# Side-chain swaps in a minibinder against a nitrogen regulatory protein

The target is a nitrogen regulatory protein from Pseudomonadota.

Target sequence: MLLIDLLTPHRTAVGVNVSSKKRLLERLAADLAEGQGEAVQQAIFESLFAREKLGSTGLGRGVAIPHGRTPGLHSAVGAFLRLSEAVDFNAIDGTPVDLIFALAVPEHFSHQHLILLSQLAEMFGDADFCQRLRAIPDSAGLYALLAEWQLTHAAA

Starting binder: MTKIQKELLPLYEKIIKRLFSIFKRLVKEAKNNKKMGKKEIAKEVKALLLNFLAAKQIYTIDNIELVKAN

All structures and changes in binding reported here are computed, not measured.

## Round 1: L11Y/E65D

Our model estimates that L11Y/E65D diminishes binding relative to the starting design. Binder Leu11, in helix 1, grazes target Ser118, while Glu65, in helix 2, rests against target Leu54. Tyrosine adds bulk and aspartate shortens the side chain's reach. Either could matter, but the variant cannot be placed reliably on the target.

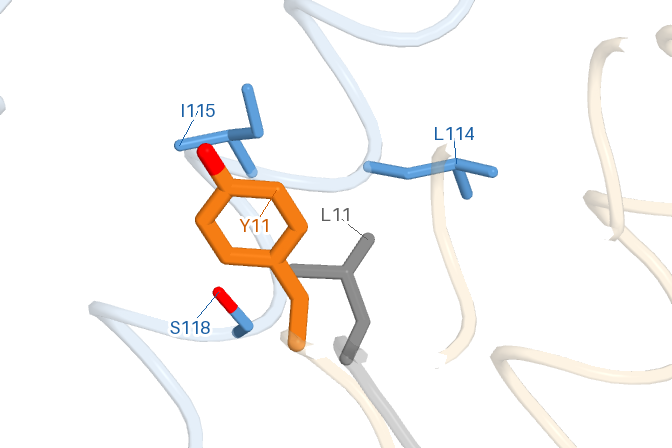
L11Y near target Leu114, Ile115 and Ser118, with the old side chain gray, the new one orange and target residues blue. These views use one predicted model apiece and draw its polar contacts as dashes; the text goes by what most predictions agree on, which may be fewer bonds.

## Round 2: K14R/R18K

The K14R/R18K form is predicted to grip the target about as tightly as the starting design. In helix 1, Arg14 turns a light contact with target Glu122 into a salt bridge. Lys18 keeps arginine's hydrogen bond to the target Gly125 backbone, loses the one to Ala121 and pairs with Asp126. Both swaps retain positive charge beside acidic target residues, which may explain the even result.

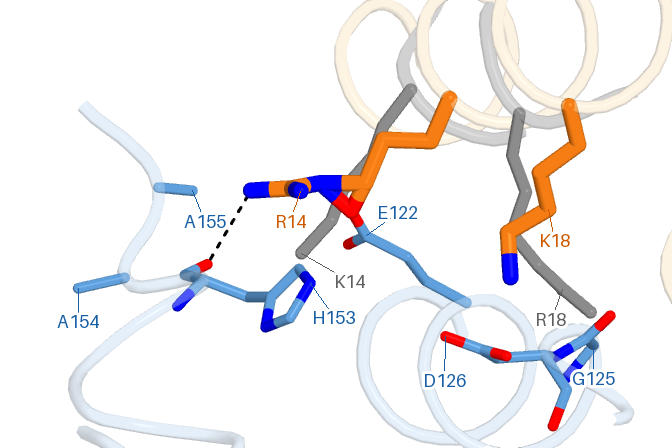
R18K and K14R near target Glu122, Gly125 and Asp126, with the old binder laid onto the new pose.

## Round 3: R18I/I58Y

Predicted affinity after R18I/I58Y is greatly reduced. Isoleucine cannot make the binder Arg18 side chain's hydrogen bonds to the target backbone. In helix 2, Ile58 nestles against target Thr57, Leu59 and Ile65, where tyrosine may be too large. With no dependable pose, both explanations remain inferences.

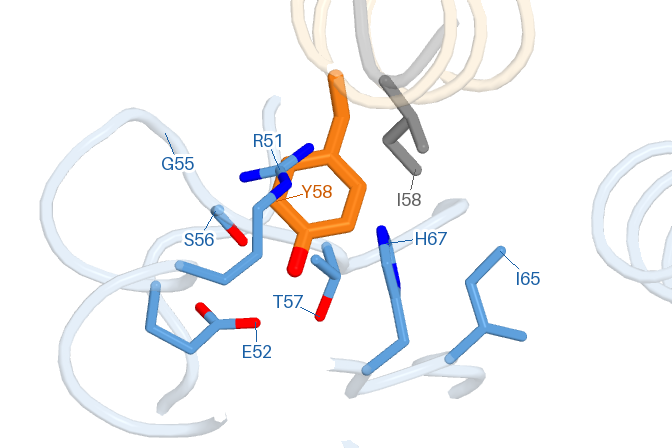
I58Y near target Thr57, Ile65 and His67, with the variant laid onto the earlier design's pose.

## Round 4: R18Y/I61E

The predicted affinity class for R18Y/I61E is compromised, and the binding geometry is uncertain. Tyr18 removes the binder's positive charge near target Glu122. Glu61 puts a carboxylate in helix 2 where isoleucine lay against target Arg51 and Leu54, possibly sacrificing nonpolar contact.

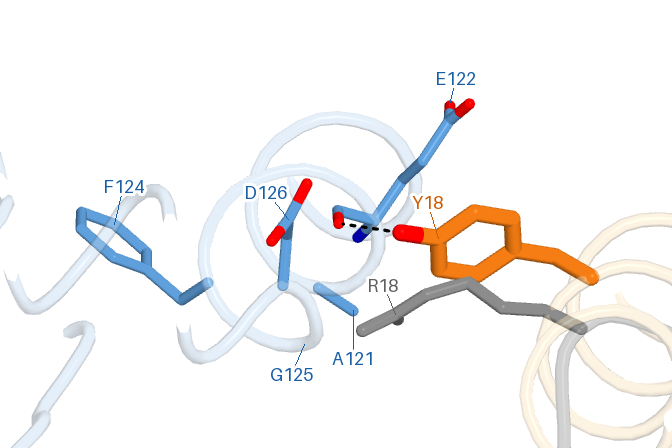
R18Y near target Ala121, Glu122 and Gly125.

## Round 5: E7K/L8M/R18K

Our model estimates that E7K/L8M/R18K leaves binding essentially unchanged. All three swaps lie in helix 1. Lys7 loses glutamate's faint contact with target His111, and position 8 has no persistent partner before or after. Lys18 gives up arginine's backbone hydrogen bonds and only brushes target Asp126, suggesting that those bonds are dispensable.

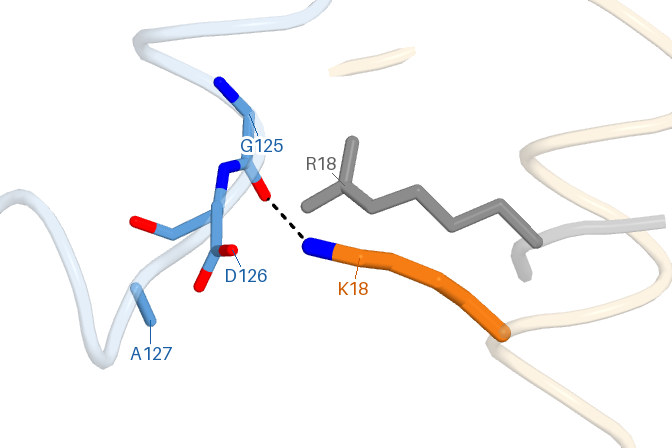
R18K near target Gly125 and Asp126, with the old binder laid onto the new pose.

## Round 6: R18L/E44Q

The R18L/E44Q form is expected to grip the target far less tightly. Leucine removes the binder's charge near target Glu122, and glutamine neutralizes Glu44, the helix 2 salt-bridge partner of target Arg61. Lost charge complementarity is a plausible cause, though no reliable complex emerges to confirm it.

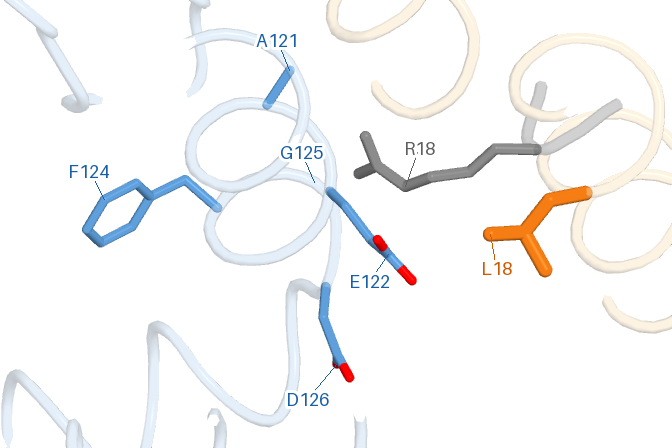
R18L near target Ala121, Glu122 and Gly125, with the variant laid onto the earlier design's pose.

## Round 7: I22M/L53Y/E65D

Modelled affinity after I22M/L53Y/E65D is reduced, with the pose unresolved. Binder Ile22 (helix 1) and Leu53 (helix 2) only skim target Gly125 and Ile92, respectively, and their replacements are longer or bulkier. Asp65 may fall short of target Leu54. That swap also features in the round 1 decline, but in neither case is it isolated.

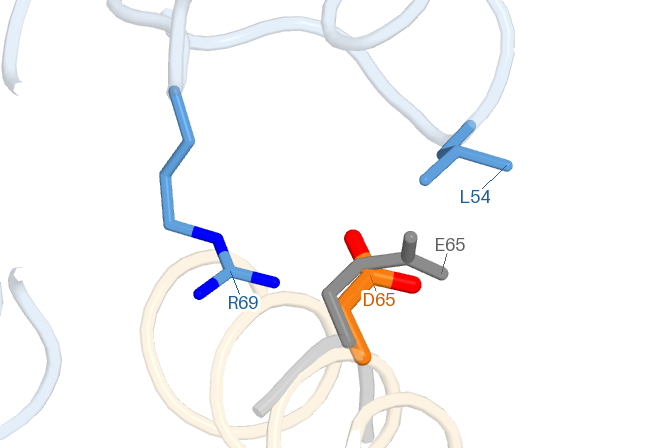
E65D near target Leu54 and Arg69.

## Round 8: L11F/A47V/I58M

The computed affinity class for L11F/A47V/I58M is severely compromised. Phe11 and Val47 enlarge binder residues that lightly touch target Ser118 and Arg61, respectively. Met58 replaces the branched isoleucine beside target Thr57, Leu59 and Ile65 with a flexible chain. The variant has no trustworthy placement, but since every swap stays nonpolar, shape is a likely issue.

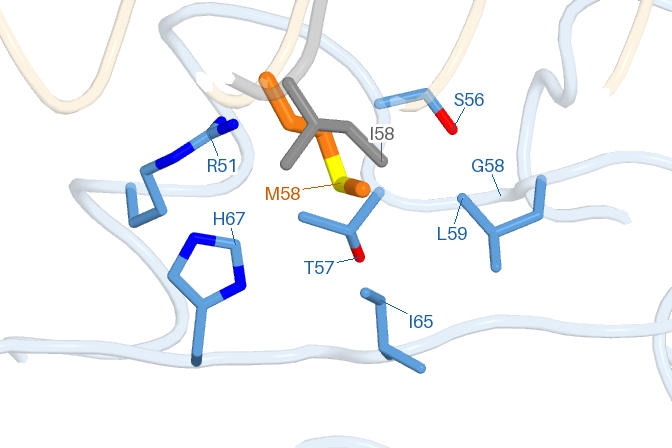
I58M near target Thr57, Leu59 and Ile65.

## Round 9: I61M/E65A

Our model estimates that I61M/E65A sharply diminishes binding. Binder Ile61 and Glu65, a helical turn apart, both lean on target Leu54, and Ile61 also meets Arg51. Methionine changes the shape of this patch while alanine removes much of it. That could leave Leu54 poorly covered, although the new pose is uncertain.

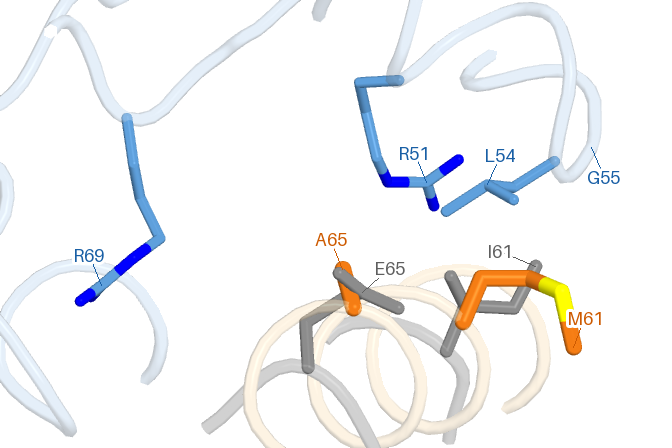
I61M and E65A near target Arg51 and Leu54.

## Round 10: K14Q/L50P

The K14Q/L50P form is predicted to grip the target less tightly and finds no convincing pose. Gln14 removes the binder's charge from a marginal contact with target Ser118 and Glu122. Pro50 replaces a leucine lying against target Ile92 and Asp93 and, lacking a backbone NH, may distort helix 2.

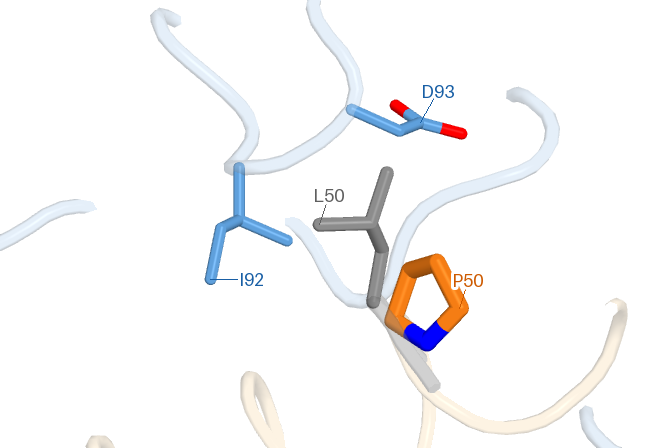
L50P near target Ile92 and Asp93.

## Round 11: D62P/E65H

Expected affinity after D62P/E65H is greatly reduced. Binder Asp62 forms a salt bridge with target Arg51, hydrogen-bonds to His67 and touches Leu117. Proline cannot supply those polar interactions and may kink helix 2, while His65 alters the contact with target Leu54. The variant cannot be positioned reliably, and the two effects are not separable.

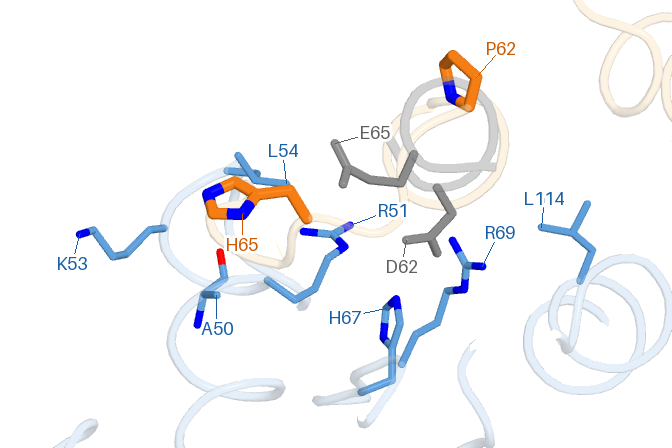
D62P and E65H near target Arg51, Leu54 and His67, with the variant laid onto the earlier design's pose.

## Round 12: I15L/L19H

The predicted affinity class for I15L/L19H is greatly improved, making this the best design so far. Neither helix 1 position has a persistent target contact before or after, so direct contacts do not explain the gain. Elsewhere, binder Tyr59 comes to rest on target Ala121, which may reflect a shift in how the helices sit. Both swaps carry forward.

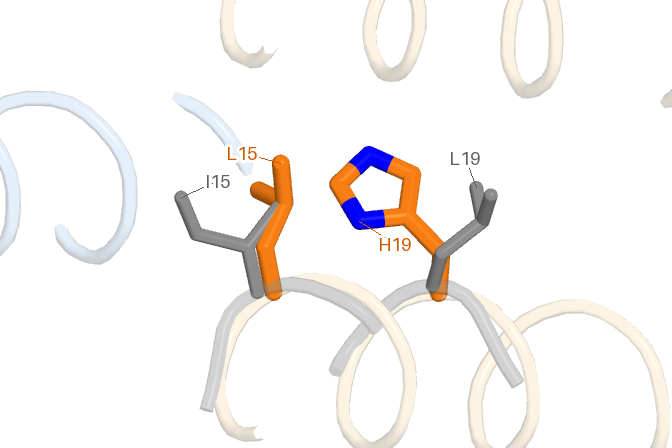
I15L and L19H, with no target residue close enough to be drawn.

## Round 13: L53A/A54V

Our model estimates that L53A/A54V strongly diminishes binding relative to the round 12 design. Alanine truncates binder Leu53, which now sits against target Ile92. Valine enlarges binder Ala54, where a methyl group already meets target Leu59. A gap beside a crowded spot could explain the loss, but no dependable pose is available.

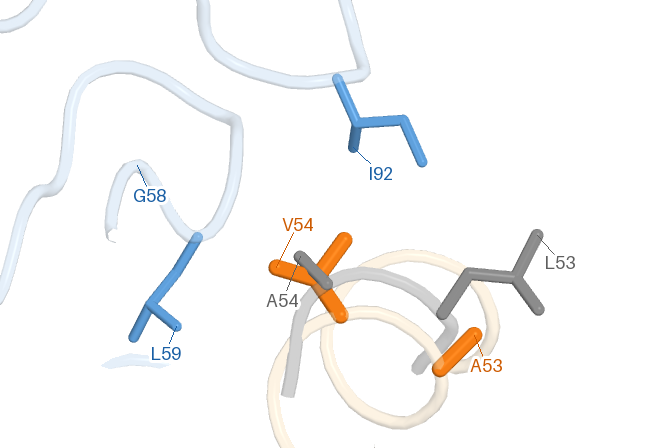
A54V and L53A near target Gly58, Leu59 and Ile92.

## Round 14: R18K/L50E/L66N

The R18K/L50E/L66N form is expected to grip the target about as tightly as the best design so far. Lys18 loosens the contact with target Glu122. Glu50 loses target Ile92 and brings like charge close to Asp93. In helix 2, Asn66 trades leucine's packing on target Arg69 and Leu114 for hydrogen bonds to Arg69 and the Ser110 backbone, while binder Asn63 picks up Leu114. Gains and losses may cancel, and the swaps are not kept.

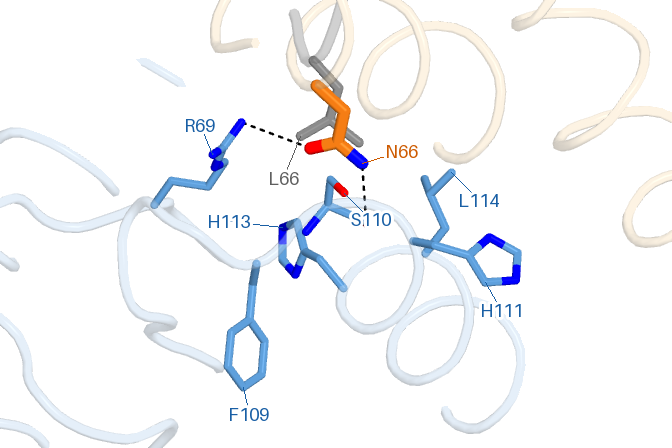
L66N near target Arg69, Ser110 and Leu114.

## Round 15: K14H/N51L

Computed affinity after K14H/N51L is greatly reduced. In the best design so far, binder Lys14 forms a salt bridge with target Glu122, and Asn51, in helix 2, hydrogen-bonds to the target Leu59 backbone. Histidine is shorter than lysine and mostly neutral, and leucine has no polar side-chain group. Both interactions are probably lost, though the pose is unresolved.

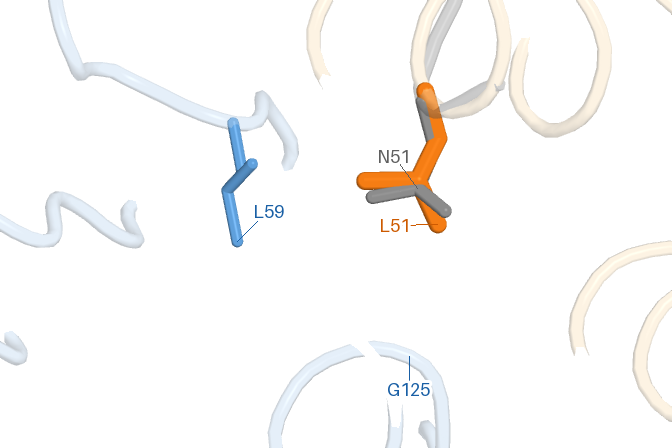
N51L near target Leu59 and Gly125.

## Round 16: E7Q/L50T

The modelled affinity class for E7Q/L50T is compromised. Binder Gln7 still touches target His111 but lacks the hydrogen bond that Glu7 makes in the best design so far. Thr50 retains contact with target Ile92 and Asp93, though threonine is smaller and less helix-favoring than leucine. Either change could account for the decline.

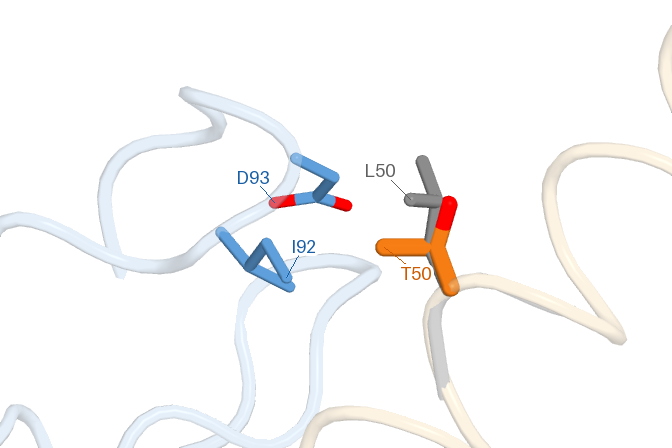
L50T near target Ile92 and Asp93.

## Round 17: A55V/Y59L

Our model estimates that A55V/Y59L boosts binding. In helix 2, Val55 firms up alanine's weak contact with target Ala121. Binder Leu59 lightly touches target Leu114, Leu117 and Ser118, where tyrosine pressed on Ser118 and Ala121. Binder Ile58 loses contact with target Leu59. Redistributing bulk may fit this largely nonpolar target helix better, and both swaps join the best design so far.

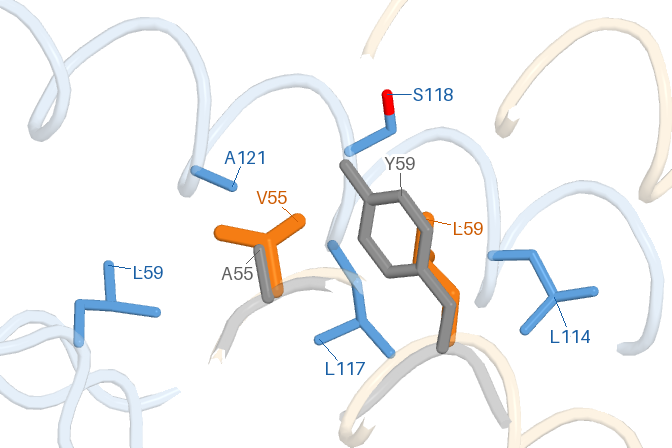
Y59L and A55V near target Leu114, Leu117, Ser118 and Ala121.

## Round 18: Y12H/N33D/N63Y

The Y12H/N33D/N63Y form is predicted to grip the target far more tightly than the round 17 design, and all three swaps are kept. Positions 12 (helix 1) and 33 (a loop) have no lasting target contact before or after, and Tyr63 (helix 2) grazes target Leu114 as asparagine did, so these sites do not directly explain the gain.

Helix 1 appears to resettle. Binder Leu8 now lies against target Ser110 and His111, Glu7 hydrogen-bonds to His111 through its backbone instead of its side chain, and Lys14 loses its salt bridge with target Glu122.

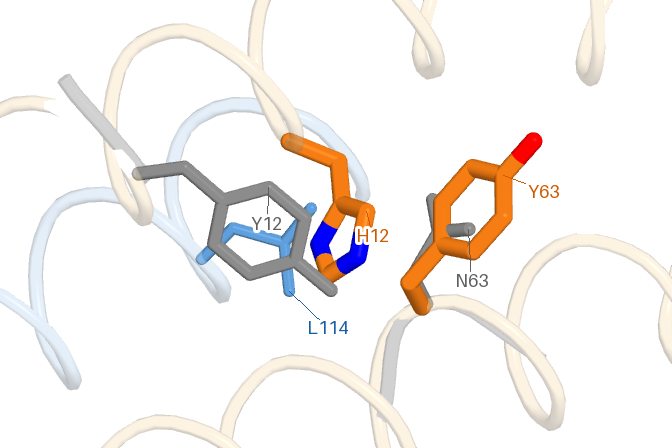
N63Y and Y12H, with target Leu114 drawn.

## Final design

The round 18 design is the best overall. It carries Y12H/I15L/L19H/N33D/A55V/Y59L/N63Y, has a confidently modelled interface and is predicted to bind far better than the starting design.

Final binder: MTKIQKELLPLHEKLIKRHFSIFKRLVKEAKNDKKMGKKEIAKEVKALLLNFLAVKQILTIDYIELVKAN

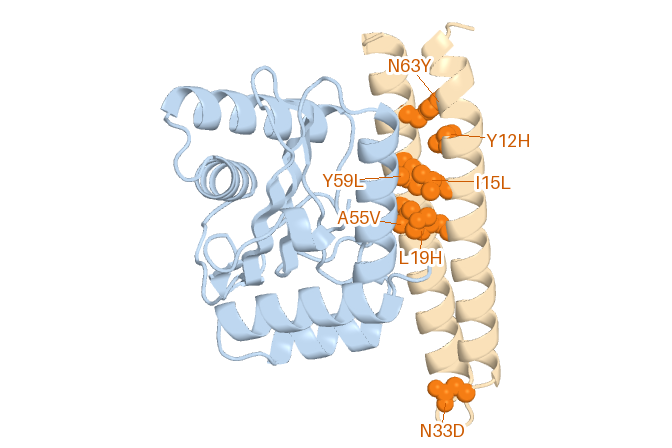
The whole final complex, with the target pale blue, the binder pale orange and side chains that differ from the start as orange spheres.

## What the predictions favor

Along binder helix 2, the predictions favor polar anchors among closely fitted nonpolar side chains. Glu44 pairs with target Arg61, Asn51 bonds to the target Leu59 backbone, and Asp62 engages target Arg51, His67 and His113. Binder Leu50 covers target Ile92, a small Ala54 meets target Leu59, and Ile58 fits against target Thr57 and Ile65. Binder Ile61 and Glu65 cover target Leu54, while the medium-sized Val55 and Leu59 face target Leu117, Ser118 and Ala121. Position 66, beside target Arg69 and Ser110, appears to accept leucine or asparagine.

In helix 1, the favored arrangement places binder leucines 8, 11 and 15 along the target stretch from Ser110 to Ser118. His19 hydrogen-bonds to target Ser118 in the final model, although neither it nor Leu15 has a steady contact when introduced. Position 18, near target Glu122, appears to need positive charge, from arginine or lysine.

The predictions disfavor variants with proline in helix 2, uncharged residues at 18, aromatics at 11, a shortened side chain at 65, a replaced Ile58 or Ile61, or a lost polar anchor. Because every round combines swaps, these preferences for individual positions remain inferences.